Binder design against a bacterial sugar transport subunit

The binder covers a surface where a glycine-rich loop runs into a helix bearing exposed methionines and a phenylalanine, with two isoleucines on a nearby loop and polar residues at the edges. The target is the lactose/cellobiose-specific IIB subunit of the phosphotransferase system (PTS) from Aerococcus. All structures and binding outcomes here are computed, and none has been tested by experiment.

Target sequence: MLRIMAVCGSGLGTSFMVEMNIQSILKDLGVADQVTVSHTDLGNASAGDADVWIAGKDLENSVQHLGDVRILNSIIDMDELRTVIEQVIEEKGIK

Starting binder sequence: SIREAAFRLARAADEGSNRRIIDAQREVLRTLRREADPEFDREIRRAARRDRRLERRVDDPEVYEDIRELQEDVFDLVRRVIEAAERRQ

The predicted pose of the binder on its target:
Amino acid sequence: MLRIMAVCGSGLGTSFMVEMNIQSILKDLGVADQVTVSHTDLGNASAGDADVWIAGKDLENSVQHLGDVRILNSIIDMDELRTVIEQVIEEKGIK
Amino acid sequence: SIREAAFRLARAADEGSNRRIIDAQREVLRTLRREADPEFDREIRRAARRDRRLERRVDDPEVYEDIRELQEDVFDLVRRVIEAAERRQ
């Protein structure tokens, strides 16, 4: 089971929205039962809580300690998010 | 759209004051009223009443926690509305 986590700087708003959008994409790709998706903020994020981390560009320099991090130039861009998620599931062997 | 309004709320929560959060929540609720299935009408109206009550106290620093609680409920409502719409596809 692949674990993906969206992270934002503070609050739960943007990471929640990114998580929800990832769930929609995984459902559309037919792989949602192979992936768990969660969200958190930077203060609560620890390496080991997820296999892959999704963050916006504003956090690029603050999240590199978490491990495998994918940076979005725009968190509202669904096409960008889909491309990133497709790459993640391919790299991690999800079909 | 619902997603666009919800992202504006998320940005307001990350950057903004109680006033900005309250205003963004109102926009989300108006969008939900226009676009959500009728089964959500009661919850949307209840959230809208809470938003108006908190707006009257927006300058009170103690209201922050109540505003964030409503924010969480509004995001949960957004999630459920979108999931319901997706099930119809």
């Amino acid at each position: 089971m692949l674990r993906i986590m969206a992270v934002c700087g503070s609050g739960l708003g943007t990471s929640f929205m990114v998580e929800m959008n990832i769930q929609s994409i995984l459902k559309d790709l037919g792989v949602a039962d192979q992936v768990t998706v969660s969200h958190t903020d930077l203060g609560n994020a620890s390496a080991g809580d997820a296999d892959v981390w999704i963050a916006g560009k504003d956090l690029e320099n603050s999240v590199q300690h978490l491990g495998d991090v994918r940076i979005l130039n725009s968190i509202i861009d669904m096409d960008e998010l889909r491309t990133v998620i497709e790459q993640v599931i391919e790299e991690k062997g999800i079909k | 759209s619902i997603r666009e309004a919800a992202f504006r709320l998320a940005r307001a929560a990350d950057e903004g004051s109680n006033r900005r959060i309250i205003d963004a929540q109102r926009e989300v609720l108006r969008t939900l009223r226009r676009e959500a299935d009728p089964e959500f009408d009661r919850e949307i109206r209840r959230a809208a009443r809470r938003d108006r009550r908190l707006e009257r106290r927006v300058d009170d620093p103690e209201v922050y926690e109540d505003i964030r609680e409503l924010q969480e409920d509004v995001f949960d409502l957004v999630r459920r509305v979108i999931e319901a719409a997706e099930r119809r596809q």

This 89-residue minibinder meets the target with its first and fourth helices and is the initial running best. Every change is made to the binder, and each trial starts from the running best.

Problem 1. In the first helix, binder Ala6 rests against target Met17, and binder Ala10 against target Gly13 and Thr14. Judging by predicted affinity, is a variant with alanine 6 to proline and alanine 10 to valine worth synthesizing?

Solution. No, it is predicted to bind worse. No reliable bound arrangement emerges. Proline may disrupt the helix, and branched valine may crowd a close approach to the target.

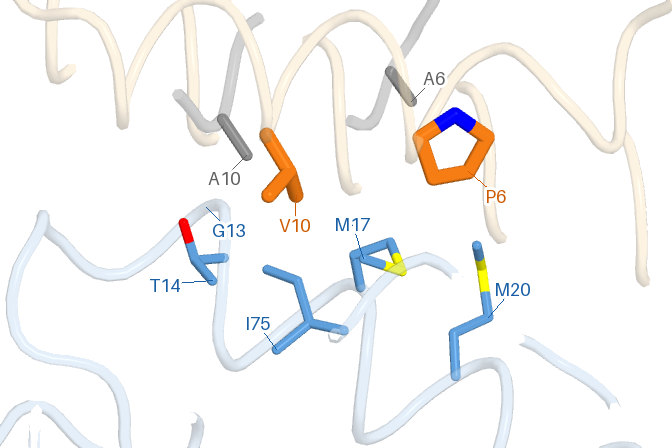
Alanine 6 to proline and alanine 10 to valine near target Gly13, Thr14 and Met17, with old side chains gray, new ones orange and target residues blue. Throughout, dashed lines are the polar contacts of just the one model drawn; the text counts only contacts that most of the models share.

Problem 2. Binder Arg3, in the first helix, hydrogen-bonds to target Asn21 and Ser24, while binder Ala10 meets target Gly13 and Thr14. True or false: arginine 3 to lysine with alanine 10 to glycine would boost predicted affinity.

Solution. False; predicted affinity goes down. The new contacts are uncertain, but lysine has less reach than arginine, and glycine may loosen the helix.

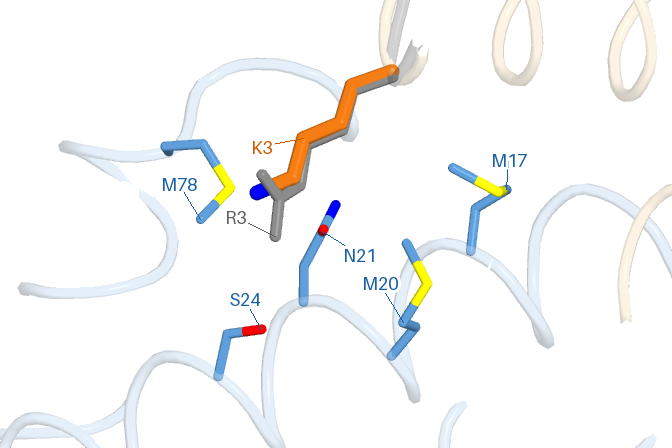
Arginine 3 to lysine, overlaid on the earlier pose, near target Asn21 and Ser24.

Problem 3. In the fourth helix, binder Glu72 grazes target Leu12, and binder Glu86 hydrogen-bonds to target Ser24. Would glutamate 72 to aspartate with glutamate 86 to methionine be expected to raise or lower binding?

Solution. Lower it, most likely. The variant cannot be placed with confidence. Methionine is a poor substitute for a hydrogen-bonding carboxylate, which may contribute.

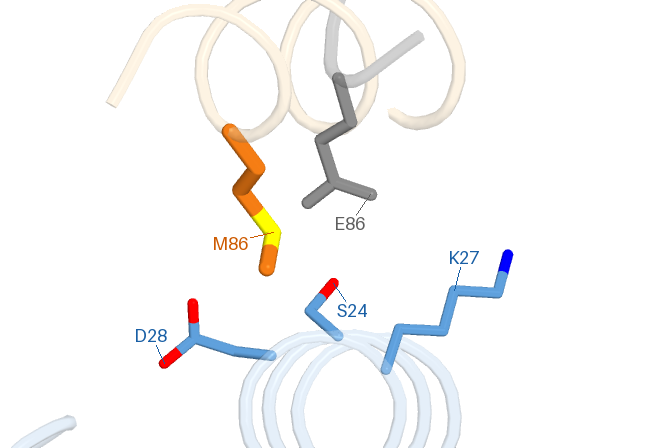
Glutamate 86 to methionine near target Ser24, Lys27 and Asp28.

Problem 4. Binder Ala6 touches target Met17, while binder Arg87, late in the fourth helix, has no consistent partner. Does alanine 6 to arginine with arginine 87 to glycine represent an improvement?

Solution. No, a predicted regression, with no dependable pose. A long, charged side chain may fit poorly against the methionine, and glycine could fray the helix end.

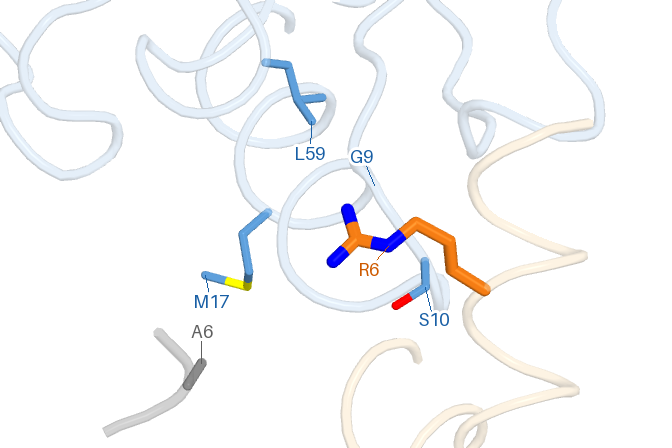
Alanine 6 to arginine, overlaid on the earlier pose, with target Ser10, Met17 and Leu59.

Problem 5. Binder Arg3 bonds to target Asn21 and Ser24. Binder Arg79, in the fourth helix, forms a salt bridge with target Glu19 and lies against Met20. Are arginine 3 to methionine and arginine 79 to methionine worth making together, going by their modeled effect on binding?

Solution. No, the variant is expected to bind more weakly. Its placement is unresolved. Methionine keeps much of arginine's length but lacks the charged tip, a plausible loss at either site.

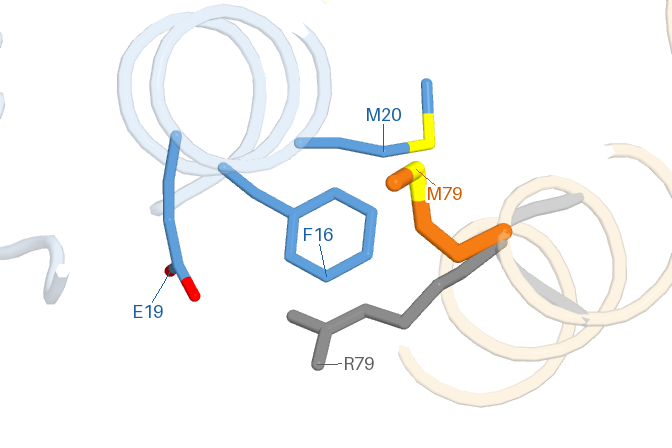
Arginine 79 to methionine, overlaid on the earlier pose, near target Phe16, Glu19 and Met20.

Problem 6. Binder Phe75, in the fourth helix, covers target Gly13, Phe16 and Met17, and binder Arg79 meets target Glu19 and Met20. True or false: phenylalanine 75 to tryptophan with arginine 79 to isoleucine is expected to boost affinity.

Solution. False; modeled affinity falls, and no trustworthy contacts emerge. Tryptophan may be too bulky here, and isoleucine cannot form a salt bridge.

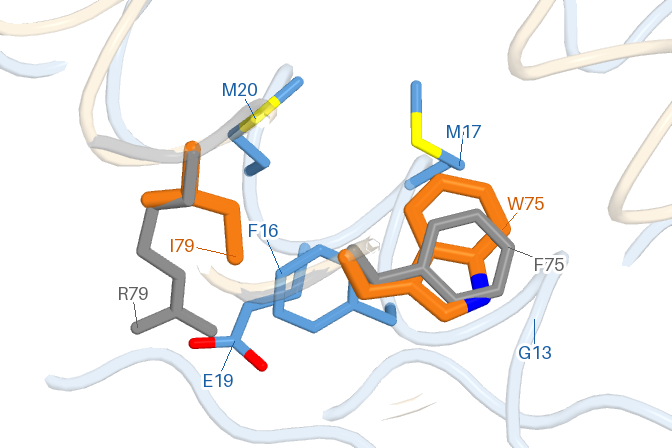
Phenylalanine 75 to tryptophan and arginine 79 to isoleucine, overlaid on the earlier pose, near target Phe16, Met17 and Glu19.

Problem 7. Binder Asp14, in the first helix, hydrogen-bonds to target Thr14, and binder Arg79 pairs with target Glu19. Would aspartate 14 to threonine with arginine 79 to tryptophan be expected to raise or lower binding?

Solution. Lower it, most likely. The binding geometry is unclear, though removing these charges may weaken the polar contacts of both helices.

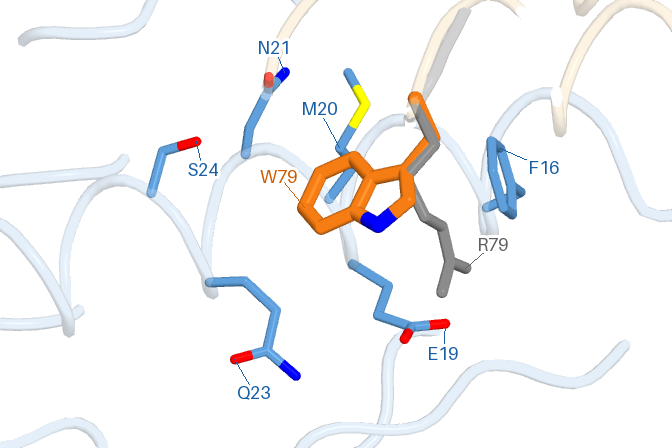
Arginine 79 to tryptophan, overlaid on the earlier pose, near target Phe16, Glu19 and Met20.

Problem 8. Binder Ala6 touches target Met17, and binder Asp14 bonds to target Thr14. Does alanine 6 to valine with aspartate 14 to alanine represent an improvement?

Solution. No; predicted binding is about the same, so the starting design remains the running best. Binder Val6 reaches target Phe16, Met17 and Met20, while binder Ala14 only brushes target Thr14. Elsewhere, binder Ala13 meets target Gly11, binder Phe75 meets target Leu12, and binder Arg68 forms a salt bridge with target Asp41, but binder Arg3 loses its bond to target Ser24. Gains and losses may cancel.

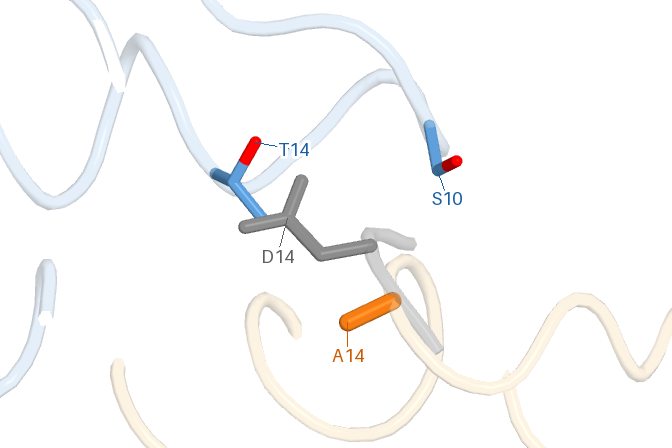
Aspartate 14 to alanine near target Ser10 and Thr14, with the old binder overlaid on the new pose.

Problem 9. Binder Asp14 and Arg79 make polar contacts with target Thr14 and Glu19, respectively. Is a variant with aspartate 14 to serine and arginine 79 to glutamine worth synthesizing on the strength of its computed affinity?

Solution. No, it is predicted to bind less well. With no settled pose, one can only suggest that shorter, neutral side chains replace these charged ones poorly.

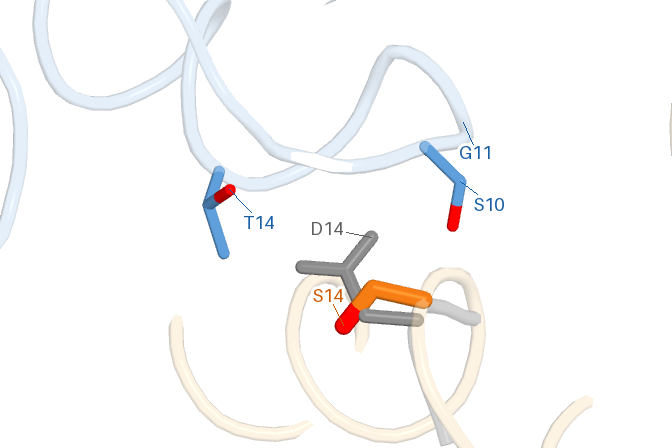
Aspartate 14 to serine, overlaid on the earlier pose, near target Ser10, Gly11 and Thr14.

Problem 10. Binder Arg68, in the fourth helix, skims target Gly11, and binder Arg79 meets target Glu19 and Met20. True or false: arginine 68 to lysine with arginine 79 to tyrosine would boost modeled affinity.

Solution. False; computed affinity goes down. The complex is too uncertain to read, but a rigid tyrosine may not reproduce arginine's flexible, charged reach.

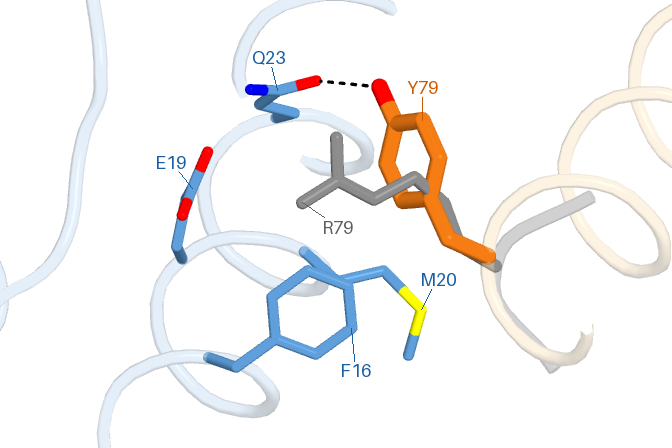
Arginine 79 to tyrosine near target Phe16, Glu19, Met20 and Gln23.

Problem 11. Binder Ala10 sits against target Gly13 and Thr14, and neighboring binder Arg11 lightly touches that threonine. Would alanine 10 to tyrosine with arginine 11 to lysine be expected to raise or lower binding?

Solution. Lower it, most likely. No convincing fit appears, perhaps because a tyrosine ring has no room where the helix approaches the target so closely.

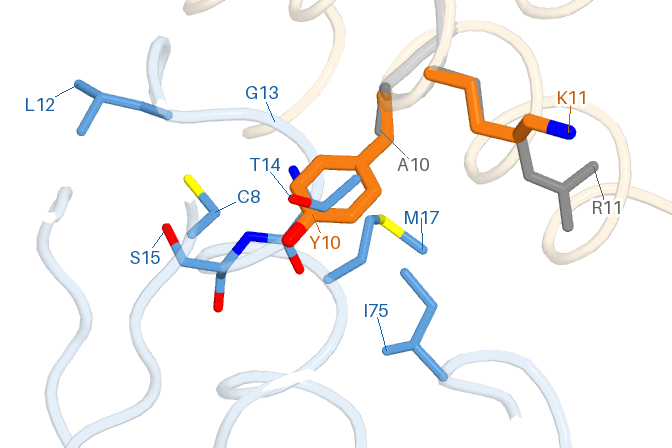
Alanine 10 to tyrosine and arginine 11 to lysine, overlaid on the earlier pose, near target Gly13, Thr14 and Ile75.

Problem 12. Binder Val78 has marginal contact with target Met20, and binder Arg87 has no regular partner. Does valine 78 to proline with arginine 87 to alanine represent an improvement?

Solution. No, a regression is predicted, and the binder's position is in doubt. Proline lacks the backbone hydrogen a helix needs and may distort the fourth helix.

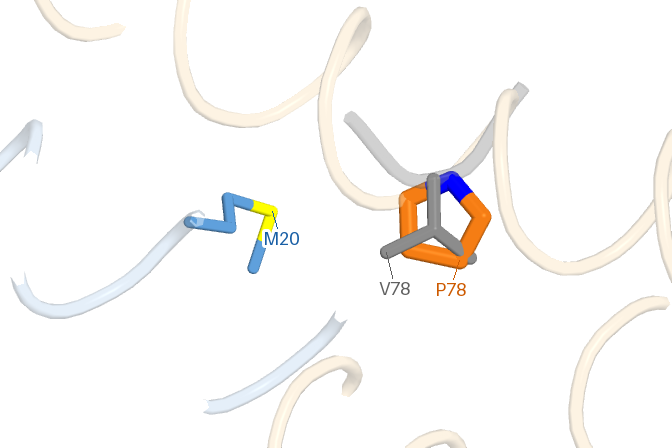
Valine 78 to proline, overlaid on the earlier pose, near target Met20.

Problem 13. Binder Phe7, in the first helix, nestles against target Met17, Ile75 and Ile76, while binder Arg68 skims target Gly11. Judging by predicted affinity, is a variant with phenylalanine 7 to tryptophan and arginine 68 to lysine worth synthesizing?

Solution. Yes, likely worth it: the predicted gain is large, and both changes enter the running best. Binder Trp7 keeps the old contacts and adds target Thr14, and binder Lys68 hydrogen-bonds to the backbone of target Gly11. Binder Asp14 gains a backbone hydrogen bond with target Ser10 and close contact with target Thr14. The larger ring probably fills the hydrophobic patch better. Neither change is tested alone, and the same lysine appears in the unfavorable trial 10.

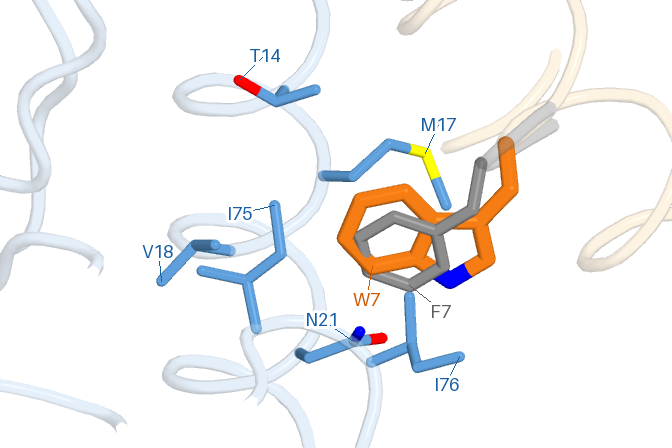
Phenylalanine 7 to tryptophan near target Thr14, Met17, Ile75 and Ile76.

Problem 14. Binder Arg11 grazes target Thr14, and binder Phe75 covers target Gly13, Phe16 and Met17. True or false: arginine 11 to phenylalanine with phenylalanine 75 to leucine is expected to boost affinity.

Solution. True, predicted affinity goes up, and both changes are carried forward. Binder Phe11 lies against target Thr14, Ile75 and Ile76, while binder Leu75 retains only target Phe16. One helical turn from binder Trp7, the new ring plausibly extends the cover over the isoleucines, though leucine's contribution cannot be separated.

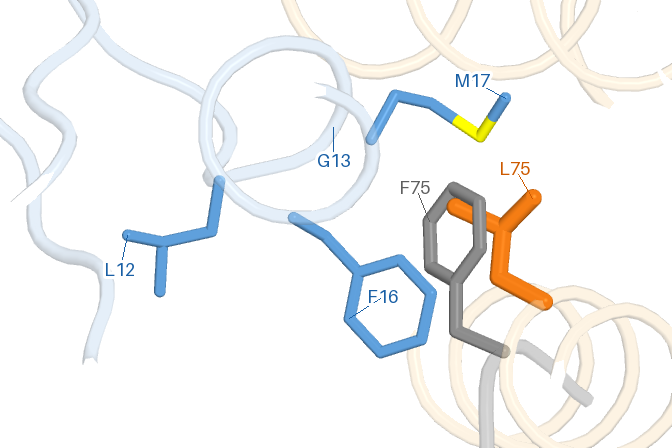
Phenylalanine 75 to leucine near target Gly13, Phe16 and Met17.

Problem 15. Binder Arg3 bonds to target Asn21 and Ser24, and binder Ala6 touches target Met17. Relative to the running best, would arginine 3 to leucine with alanine 6 to isoleucine be expected to raise or lower binding?

Solution. Lower it, most likely, and by a lot. No credible pose emerges. Leucine's side chain cannot hydrogen-bond, and isoleucine may overfill a site that accommodates valine in trial 8.

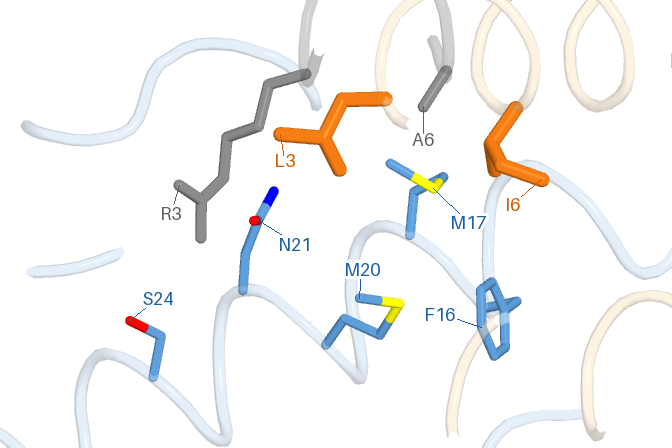
Arginine 3 to leucine and alanine 6 to isoleucine near target Met17, Asn21 and Ser24.

Problem 16. Binder Trp7 and Phe11 share target Thr14, Ile75 and Ile76, and the tryptophan also meets target Met17. Does tryptophan 7 to arginine with phenylalanine 11 to arginine represent an improvement?

Solution. No, a large predicted regression. The binder sits differently, with its Arg7 against target Met17 and its Arg11 against target Ile76. Charged groups are costly to bury and probably suit this greasy patch poorly.

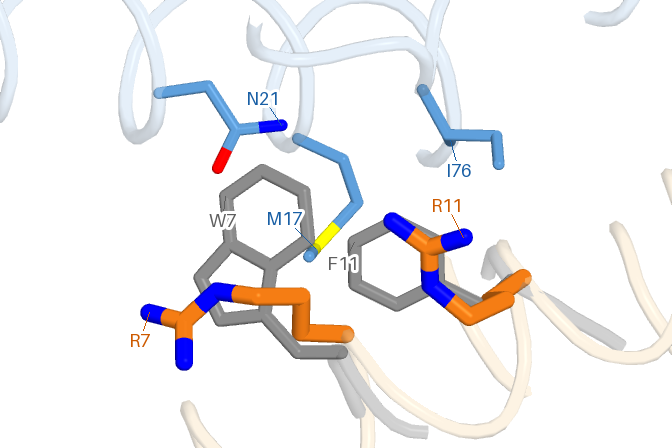
Tryptophan 7 to arginine and phenylalanine 11 to arginine near target Met17 and Ile76, with the old binder overlaid on the new pose.

Problem 17. Binder Arg3 bonds to target Asn21 and Ser24. Binder Asp14 tucks against target Cys8 and hydrogen-bonds with target Ser10, Gly13 and Thr14. Are arginine 3 to asparagine and aspartate 14 to glutamate worth making together, going by their modeled effect on binding?

Solution. No, the variant is predicted to bind far worse. Binder Asn3 keeps only target Asn21, and binder Glu14 only target Thr14. Glutamate preserves the charge but may be too long for the loop, and the shorter asparagine may add to the loss.

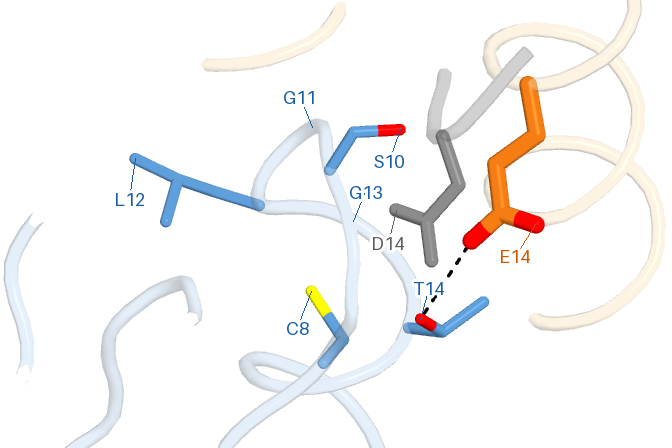
Aspartate 14 to glutamate near target Cys8, Ser10, Gly13 and Thr14.

Problem 18. Binder Asp14 engages target Cys8, Ser10, Gly13 and Thr14, and binder Lys68 bonds to the backbone of target Gly11. True or false: aspartate 14 to serine with lysine 68 to glutamine would boost predicted affinity.

Solution. False; expected affinity goes down. Binder Ser14 simply rests against target Ser10, and binder Gln68 finds no lasting partner. Binder Trp7, Val78 and Glu86 gain packing with target Val18, Met20 and Ser24, respectively, apparently too little to replace the lost hydrogen bonds.

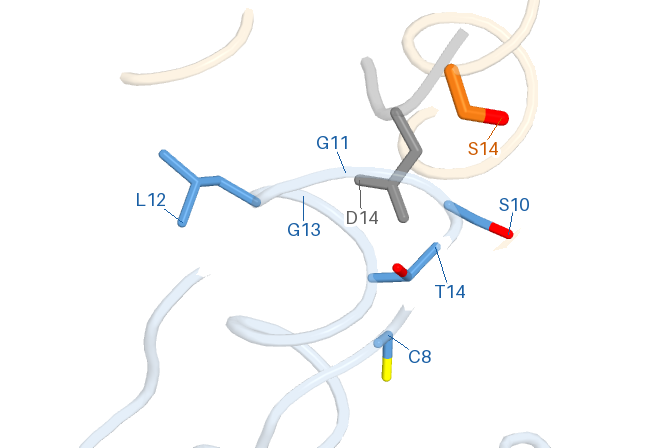
Aspartate 14 to serine near target Cys8, Ser10, Gly13 and Thr14.

Problem 19. Binder Lys68 bonds to target Gly11, and binder Leu75 touches target Phe16. Would lysine 68 to isoleucine with leucine 75 to tryptophan be expected to raise or lower binding?

Solution. Lower it sharply, most likely. Binder Trp75 reaches target Phe16 and Met17, binder Val78 meets target Met20, and binder Arg79 regains a salt bridge to target Glu19 that the running best lacks. However, binder Ile68 loses hold of the target, and binder Asp14 loses target Ser10 and its bond to the backbone of target Thr14. The weakened grip on the loop probably outweighs the gains.

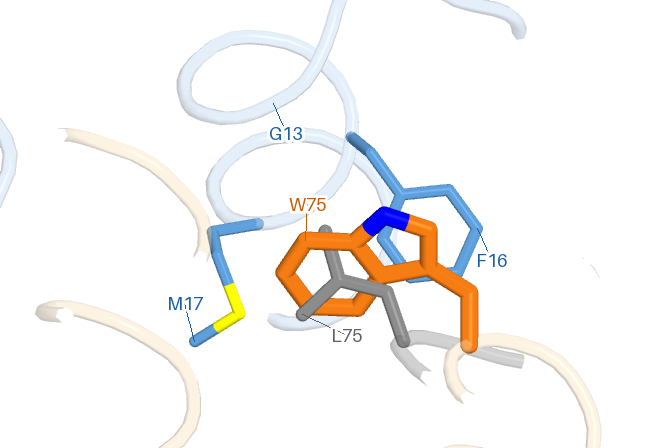
Leucine 75 to tryptophan near target Gly13, Phe16 and Met17.

The best design overall comes from trial 14 and is predicted to bind far better than the start, with a confidently modeled interface. It carries phenylalanine 7 to tryptophan, arginine 11 to phenylalanine, arginine 68 to lysine and phenylalanine 75 to leucine.

Final binder sequence: SIREAAWRLAFAADEGSNRRIIDAQREVLRTLRREADPEFDREIRRAARRDRRLERRVDDPEVYEDIKELQEDVLDLVRRVIEAAERRQ

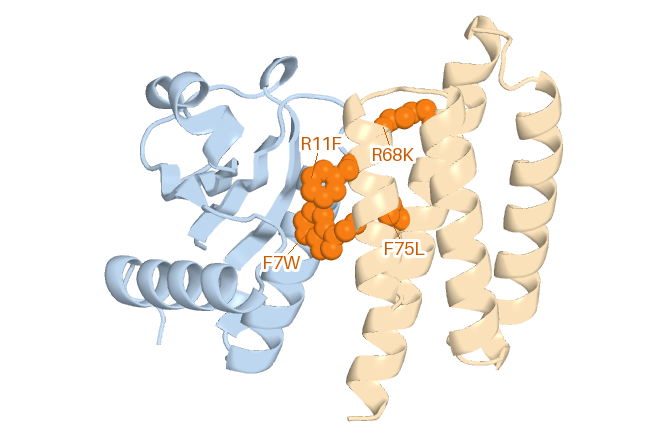
The final complex, with the target pale blue, the binder pale orange and side chains that differ from the start as orange spheres.

Because the changes come in pairs, preferences at single positions are inferences. The predictions favor large aromatics, binder Trp7 and Phe11, over the patch formed by target Thr14, Met17, Ile75 and Ile76. At the glycine-rich loop they favor the short carboxylate of binder Asp14 and the hydrogen-bond donor of binder Lys68. Along the target helix they favor small residues at binder positions 6 and 10, with binder Leu75, Ile82 and the long Arg79 side chain covering target Phe16 and Met20. At the polar edge, binder Arg3 bonds to target Asn21 and Ser24, binder Glu86 bonds to the same serine, and binder Glu83 pairs with target Lys27.

In the binder, the predictions argue against proline or glycine in the contacting helices, arginine in place of both aromatics, bulky rings at position 10, tryptophan at 75, and replacing Arg3 or Arg79. They also disfavor trading the hydrogen bonds at the target's loop for extra packing elsewhere.